The binder covers a patch on a two-component response regulator from Gammaproteobacteria, where two helices and their neighboring loops present aromatic and aliphatic side chains among charged ones. The binder is a 76-residue helical miniprotein that meets this surface with its first two helices.

Target sequence: MSDDKSNYSRSGSIKNILIADDSNTERTHLKKILESAGYVVTEAPSGSKAFELAKSNMPDLILLDIIMDDGDGYQTCRKLKRAPETSDIPVIMVSSKQNDVDRKWALKLGALDYIVKPYNDEDLIQRLSEV

Starting binder: SARRERVVAQFVDLMDELMDKIDALGVSDREVSAILAEYRGFVEDALDNGDLAALERFDSASLDRLIEEMLRELRQ

Modelled complex:
């Protein structure tokens, strides 16, 4: 697992984004937004698949929906942050829920940010540019 | 309020304990998702209703009961 240490200073820009959402409609919308902004997108329909793809593809950023039947987003974020090979990959949680517990919980698990749906497309891209 | 903030912090800490207990059980990702949904639903309902007392009474033993009940139901 020494490969993670070879990435201490990533090239300085996010290019490859993994998105995880079990809603085909929401995932497709997010993919279009990201591709229009110049990102390369890998899709996961579940948290379990997102964890597998994060290990094999080593994306620069993961956008992770919280509520998913097969691998909840909090569970998946926790797995990503505890596995040495993926722990350095920034995770941004995306959720239709806005309450103090969910936001604080995400940040405690190591998520970089928490975005509430529905999001403004331009605001989303702006927040990603600040990663 | 200060009371609400303390209760929220308590439940964030209980989440870590819940995840540690779940790790020890070797459950499937679907089972974990169902347990987390039940826990989050309880917290959300209590906050929406302003029932901070229900949240304050929820402790480690409450986590054990939640996990036991959910796994019994899911594994039938």

One target helix supplies Tyr74, Gln75, Arg78 and Lys79, and the other Val101, Lys104, Trp105 and Lys108. An acidic loop runs from Asp69 to Asp72. All structures and outcomes here are computed, and none has been tested by experiment. Each candidate mutates the working design, the best binder so far, and is compared with it.

The first candidate combines Val12Ala, Asp20Ser, Leu36Ile and Arg40His. On the first helix, Val12 lies against the target's Lys104, Trp105 and Lys108, and Asp20 pairs with its Arg78. On the second, Leu36 touches target Asp72 and Trp105, and Arg40 touches Tyr74. Predicted binding is much weaker, and no reliable bound arrangement emerges. Lost packing and a lost charge pair are plausible causes, but cannot be separated.

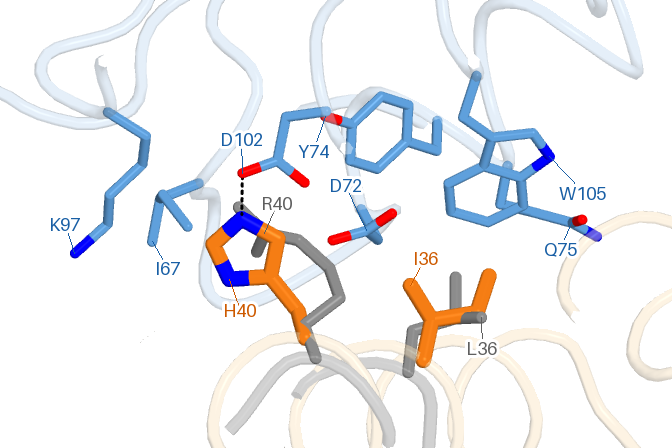
Arg40His and Leu36Ile near target Asp72, Tyr74 and Trp105, with old side chains in gray, new ones in orange and target residues in blue. Throughout, dashed lines are the polar contacts of just the one model drawn; some don't hold up in repeat predictions, and the text doesn't count them.

Val32Ala and Glu44His both alter the second helix, where Val32 rests on the target's Gln75 and Glu44 forms a salt bridge with its Lys97. The pair comes out ahead in the prediction and becomes the working design. Ala32 only grazes Gln75, while His44 packs against and hydrogen-bonds to target Asp102. The binder's Phe11 gains a backbone hydrogen bond to Trp105, and its Asp16 switches salt-bridge partners from Lys108 to Arg78. Histidine can donate a hydrogen bond to a carboxylate that glutamate would repel, which may contribute, though neither mutation is tested alone.

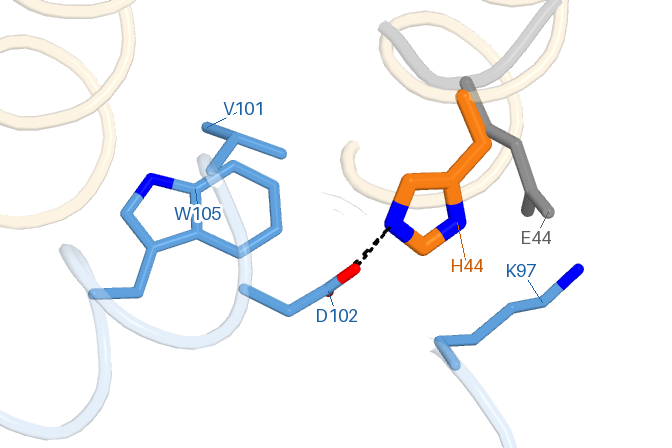
Glu44His with target Lys97, Val101, Asp102 and Trp105.

Met19Trp and Asp23Gln fall on the first helix. Met19 now sits among the target's Tyr74, Arg78 and Leu109, and Asp23 pairs with Arg78. This candidate ranks far lower. Trp19 reaches Gln75 and Trp105 but leaves Leu109, Gln23 hardly meets Arg78, and the binder's Phe11 loses its hydrogen bond. A rigid indole may fit poorly where methionine can flex, and the neutral amide gives up a salt bridge.

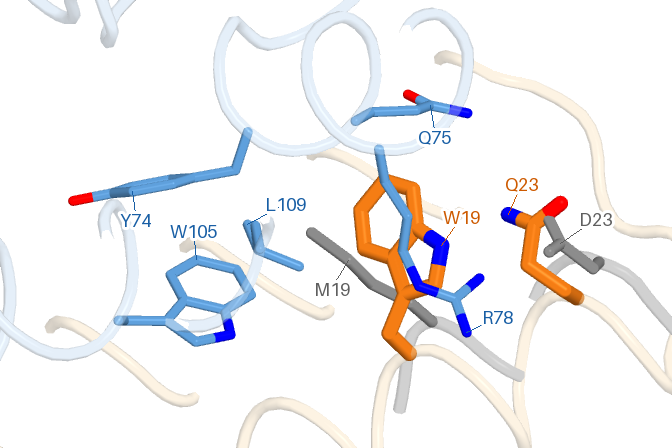
Met19Trp and Asp23Gln with target Tyr74, Arg78, Trp105 and Leu109.

Another candidate brings together Asp20Leu, Asp29Ser, Arg40Pro and Val43Leu. Asp20 pairs with the target's Arg78, while Asp29 pairs with its Lys79 and hydrogen-bonds to Ser48 and Gln75. Arg40 bridges to target Asp72 and lies on Tyr74 and Trp105, and Val43 touches Val101 and Trp105. The set is expected to hurt badly, and the binder cannot be placed with confidence. Removing these charges while putting proline into the second helix could disrupt both attraction and shape.

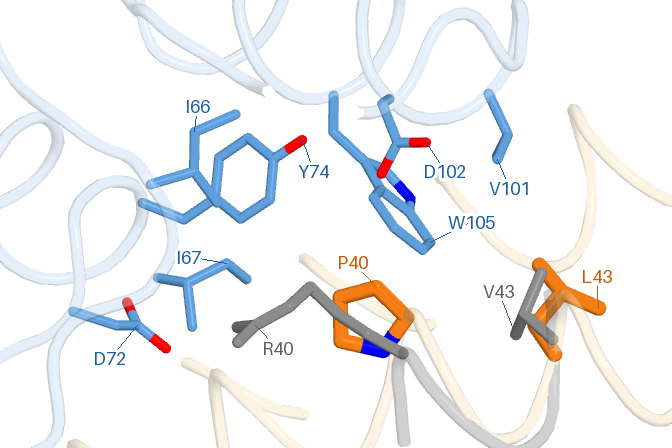
Arg40Pro and Val43Leu, laid onto the earlier design's pose, with target Asp72, Tyr74, Val101 and Trp105.

Asp16Pro replaces a first-helix residue that forms a salt bridge with the target's Arg78. It is predicted to strengthen binding and is carried forward. Pro16 packs against target Lys108, suggesting that a compact nonpolar ring beside the lysine's hydrocarbon stem is worth more here than another acid near Arg78. Proline usually strains a helix, so a subtle change in backbone shape may also be involved.

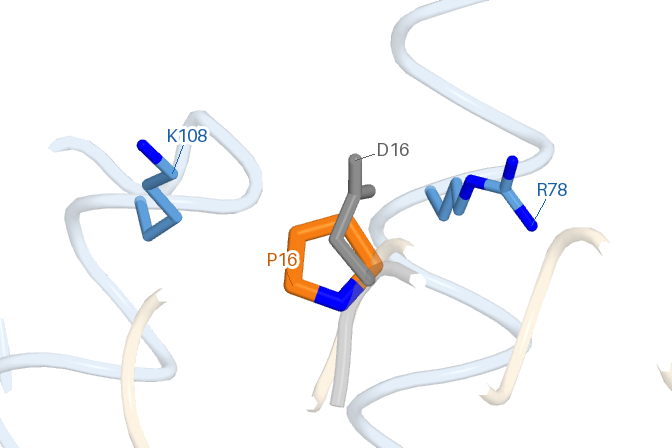
Asp16Pro with target Arg78 and Lys108.

Arg30Asn and Ser33Ala face the target's acidic loop. Arg30 only brushes Asp69 and Asp70, whereas Ser33 hydrogen-bonds to the backbone of Asp69, Gly71 and Asp72, and to Gln75. Predicted binding is about the same, and the working design stands. Asn30 remains marginal, and Ala33 simply rests on Gly71. The serine's hydrogen bonds may bring little net gain, since water could satisfy the same groups.

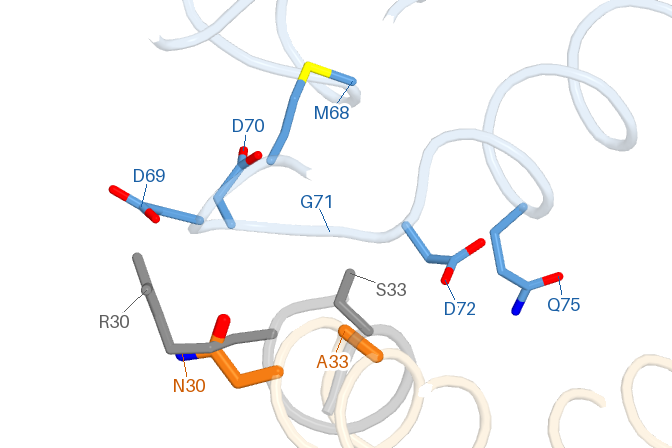
Ser33Ala and Arg30Asn with target Asp69, Asp70, Gly71, Asp72 and Gln75.

Val12Leu, Asp23Gln, Ser33Gln and Tyr39Phe span both helices. On the target, Val12 contacts Lys104, Trp105 and Lys108, Asp23 pairs with Arg78, Ser33 bonds to the loop, and Tyr39 lies on Trp105. The candidate comes out behind in the prediction. Phe39 preserves its contact, but Leu12 retains only Lys104, Gln23 loses steady contact, and Gln33 packs on Gly71 and Asp72 without the hydrogen bonds. The longer side chains at 12 and 33 may fit less well, and the missing charge could add to the cost.

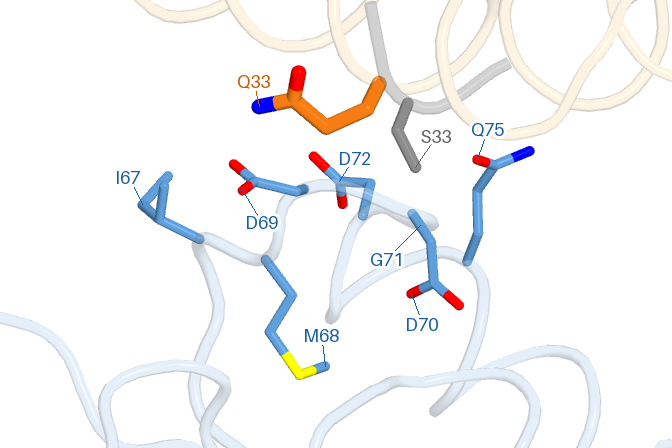
Ser33Gln with the target loop from Ile67 to Asp72, and Gln75.

Leu47Lys changes a second-helix residue that rests on the target's Val101. On its own, it is predicted to weaken binding greatly. Lys47 still touches Val101, reaches Asn99 and forms a salt bridge with Asp100, which the binder's Arg4 no longer engages. The likely lesson is that an exposed charge pair cannot repay the loss of a branched hydrophobic side chain beside a valine.

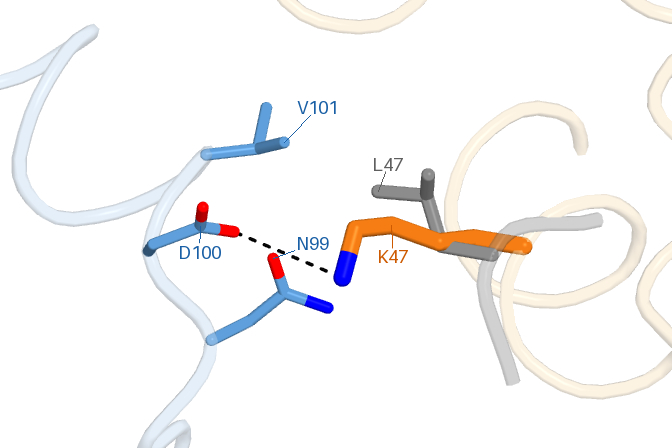
Leu47Lys with target Asn99, Asp100 and Val101.

Phe11Arg, Asp23Glu, Ala32Tyr and Glu68Ala arrive together. Phe11 makes the backbone hydrogen bond to the target's Trp105, Asp23 pairs with its Arg78, and Ala32 scarcely reaches Gln75. The binder's Glu68, on the fourth helix, has no lasting target contact. This candidate ranks higher and takes over as the working design. Arg11 keeps the backbone bond, Glu23 keeps the salt bridge, Tyr32 packs on Gln75, and Ala68 stays clear. However, the binder's Arg4 loses its pairing with Asp100, and its Asp20 one with Arg82. Glutamate and alanine both favor helices, which might help, but the contacts do not single out a cause.

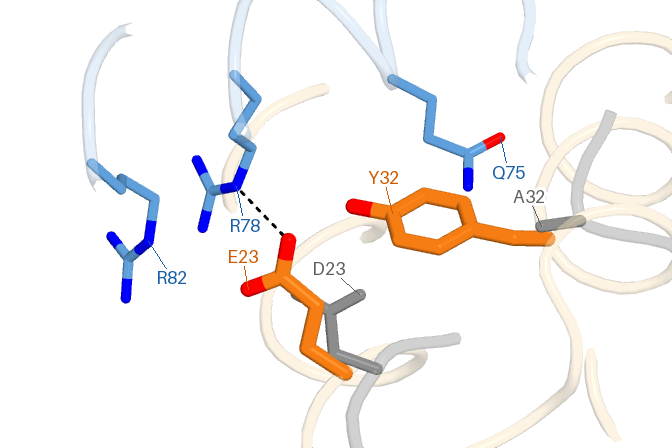
Asp23Glu and Ala32Tyr with target Gln75, Arg78 and Arg82.

Leu52Tyr lies on the third helix, where the leucine makes no steady contact with the target. The ranking is essentially unchanged, so the mutation is not kept. Tyr52 is also out of reach, and the return of the salt bridge between binder Arg4 and target Asp100 brings no evident benefit.

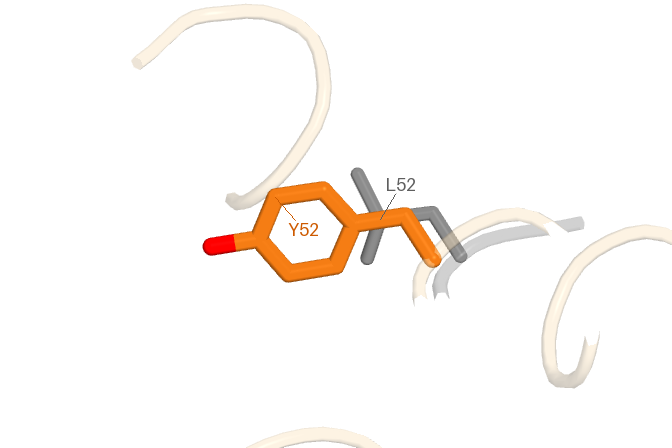
Leu52Tyr, with no target residue close enough to draw.

The next candidate carries Pro16Ala, Met19Gln, Leu36Gly and Ala46Gly. Pro16 packs against the target's Lys108, Met19 against its Tyr74, Arg78 and Leu109, and Leu36 against Gln75; Ala46 has no stable partner. Predicted binding falls far below that of the working design. Ala16 barely reaches Lys108, Gln19 loses Tyr74, and neither glycine holds a contact. Reduced nonpolar packing probably combines with glycine's tendency to loosen a helix.

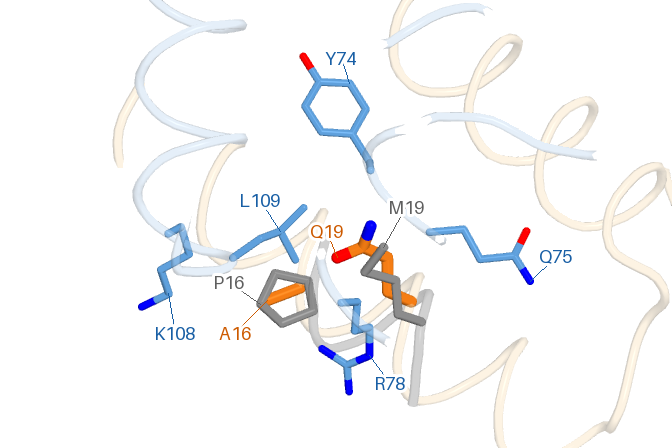
Met19Gln and Pro16Ala with target Tyr74, Arg78, Lys108 and Leu109.

Asp45Arg and Asn49Arg change second-helix residues that do not engage the target. Together they are expected neither to help nor to hurt, and are set aside. Neither arginine finds a partner, so the added positive charge seems to matter little at these positions.

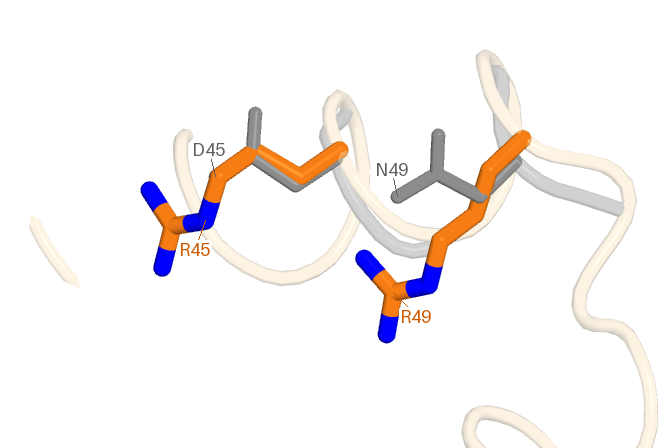
Asp45Arg and Asn49Arg, with no target residue near enough to show.

Asp45Arg is then paired with Met70Lys on the binder's fourth helix, and neither original residue has a steady target contact. The candidate comes out level in the prediction, leaving the working design in place. Both new side chains stay off the interface, and a regained hydrogen bond from binder Asp29 to target Ser48 makes no apparent difference.

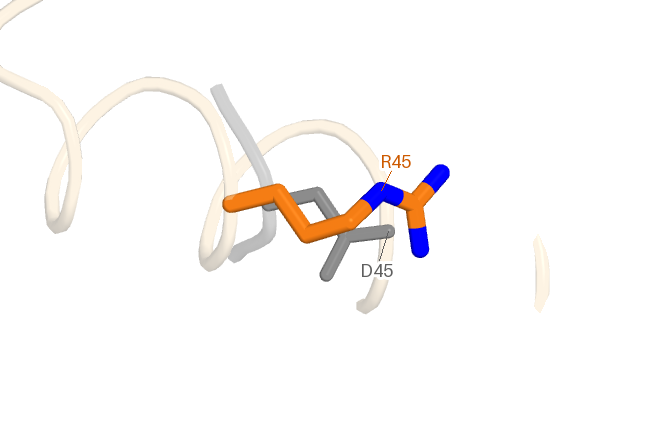
Asp45Arg, with no target residue within drawing range.

Val8His alters a first-helix residue that packs against the target's Val101. This single mutation ranks lower. His8 touches Asp100, Val101 and Lys104 and hydrogen-bonds to the Val101 backbone, while the binder's Ser33 loses its bond to Gly71. Despite its wider reach, a larger polar ring probably suits this hydrophobic spot less well than valine.

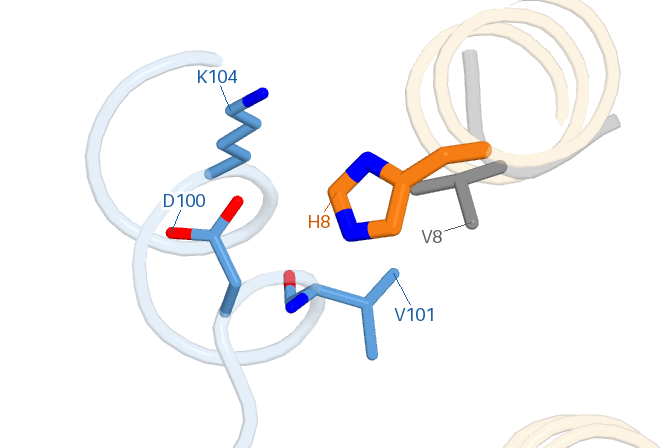
Val8His with target Asp100, Val101 and Lys104.

Asp13Leu, Met15Ala, Ser33Pro and Arg40Gln involve both contact helices. Asp13 pairs with the target's Lys108, Met15 lies on its Trp105, Ser33 bonds to the loop and Gln75, and Arg40 bridges to Asp72 while covering Tyr74 and Trp105. The combination is predicted to weaken binding severely, leaving no dependable model of the complex. Lost salt bridges, reduced cover for Trp105 and a proline in the second helix could each be responsible.

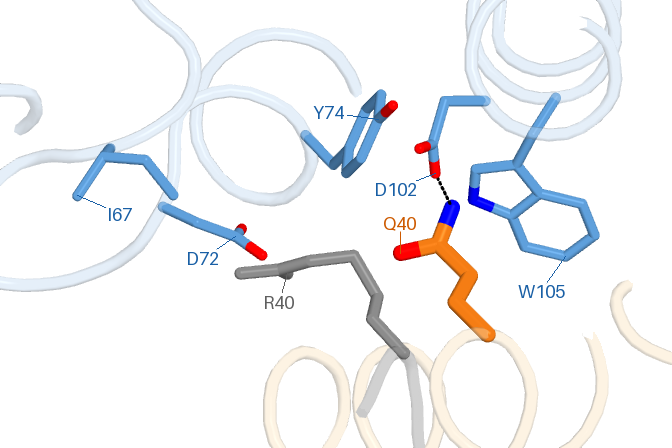
Arg40Gln with target Asp72, Tyr74, Asp102 and Trp105.

Tyr32Ala, at a residue that packs on the target's Gln75, is combined with Met70Lys, away from the interface. Predicted binding hardly moves, and the working design is retained. Ala32 only skims Gln75, Lys70 makes no steady contact, and the binder's Glu23 loses its salt bridge while its Asp29 and Ser33 regain hydrogen bonds. Since Met70Lys also appeared in an earlier neutral candidate, the tyrosine seems dispensable.

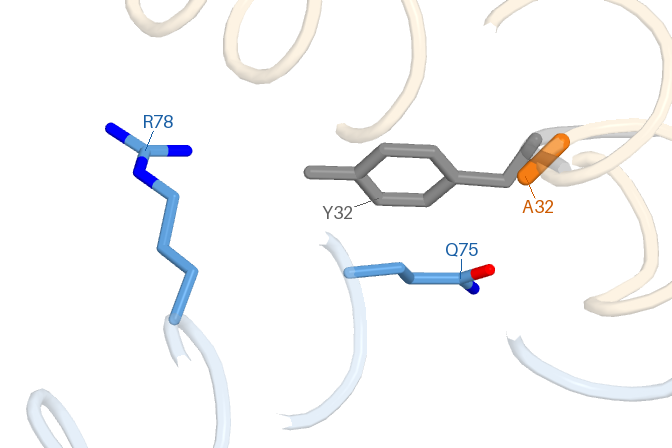
Tyr32Ala with target Gln75 and Arg78.

The best design overall carries Phe11Arg, Asp16Pro, Asp23Glu, Val32Tyr, Glu44His and Glu68Ala relative to the start. It ranks far higher than the starting binder, and its interface is predicted with confidence.

Final binder: SARRERVVAQRVDLMPELMDKIEALGVSDREYSAILAEYRGFVHDALDNGDLAALERFDSASLDRLIAEMLRELRQ

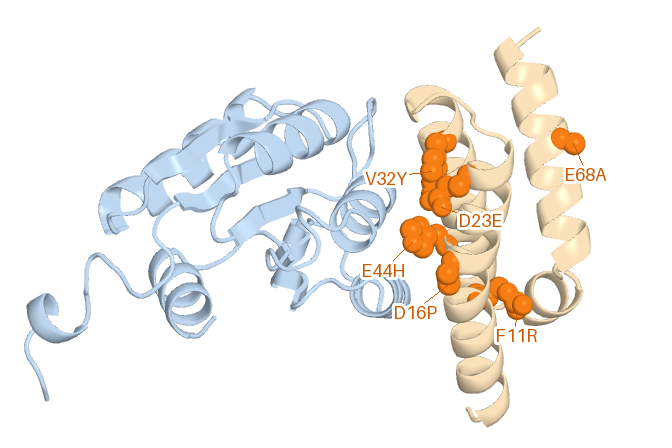
The final complex, with the target in pale blue, the binder in pale orange and side chains that differ from the start as orange spheres.

For this target, the predictions favor close nonpolar packing around its Val101 and Trp105. The clearest evidence comes from single mutations: binder Val8 and Leu47 are preferred beside Val101 over histidine and lysine, and Pro16 over aspartate near Lys108. The binder's Val12, Met15, Tyr39 and Val43 surround Trp105, its Met19 fits among Tyr74, Arg78 and Leu109, and its Leu36 rests on Gln75, although these positions are tested only in combinations.

Around that core, the favored design places acids at binder positions 13, 20, 23 and 29, facing target Lys108, Arg78 and Lys79, with Arg40 toward Asp72 and His44 toward Asp102. Every candidate replacing Arg40 loses a reliable pose, though always alongside other mutations. Binder positions 32 and 33 appear to accept alanine, and the changes tried at 30, 45, 49, 52 and 70 matter little. The predictions discourage trading hydrophobic fit for extra polar contacts and, less certainly, enlarging residues 12 or 19, removing the acid at 23, or putting glycine or proline into the second helix.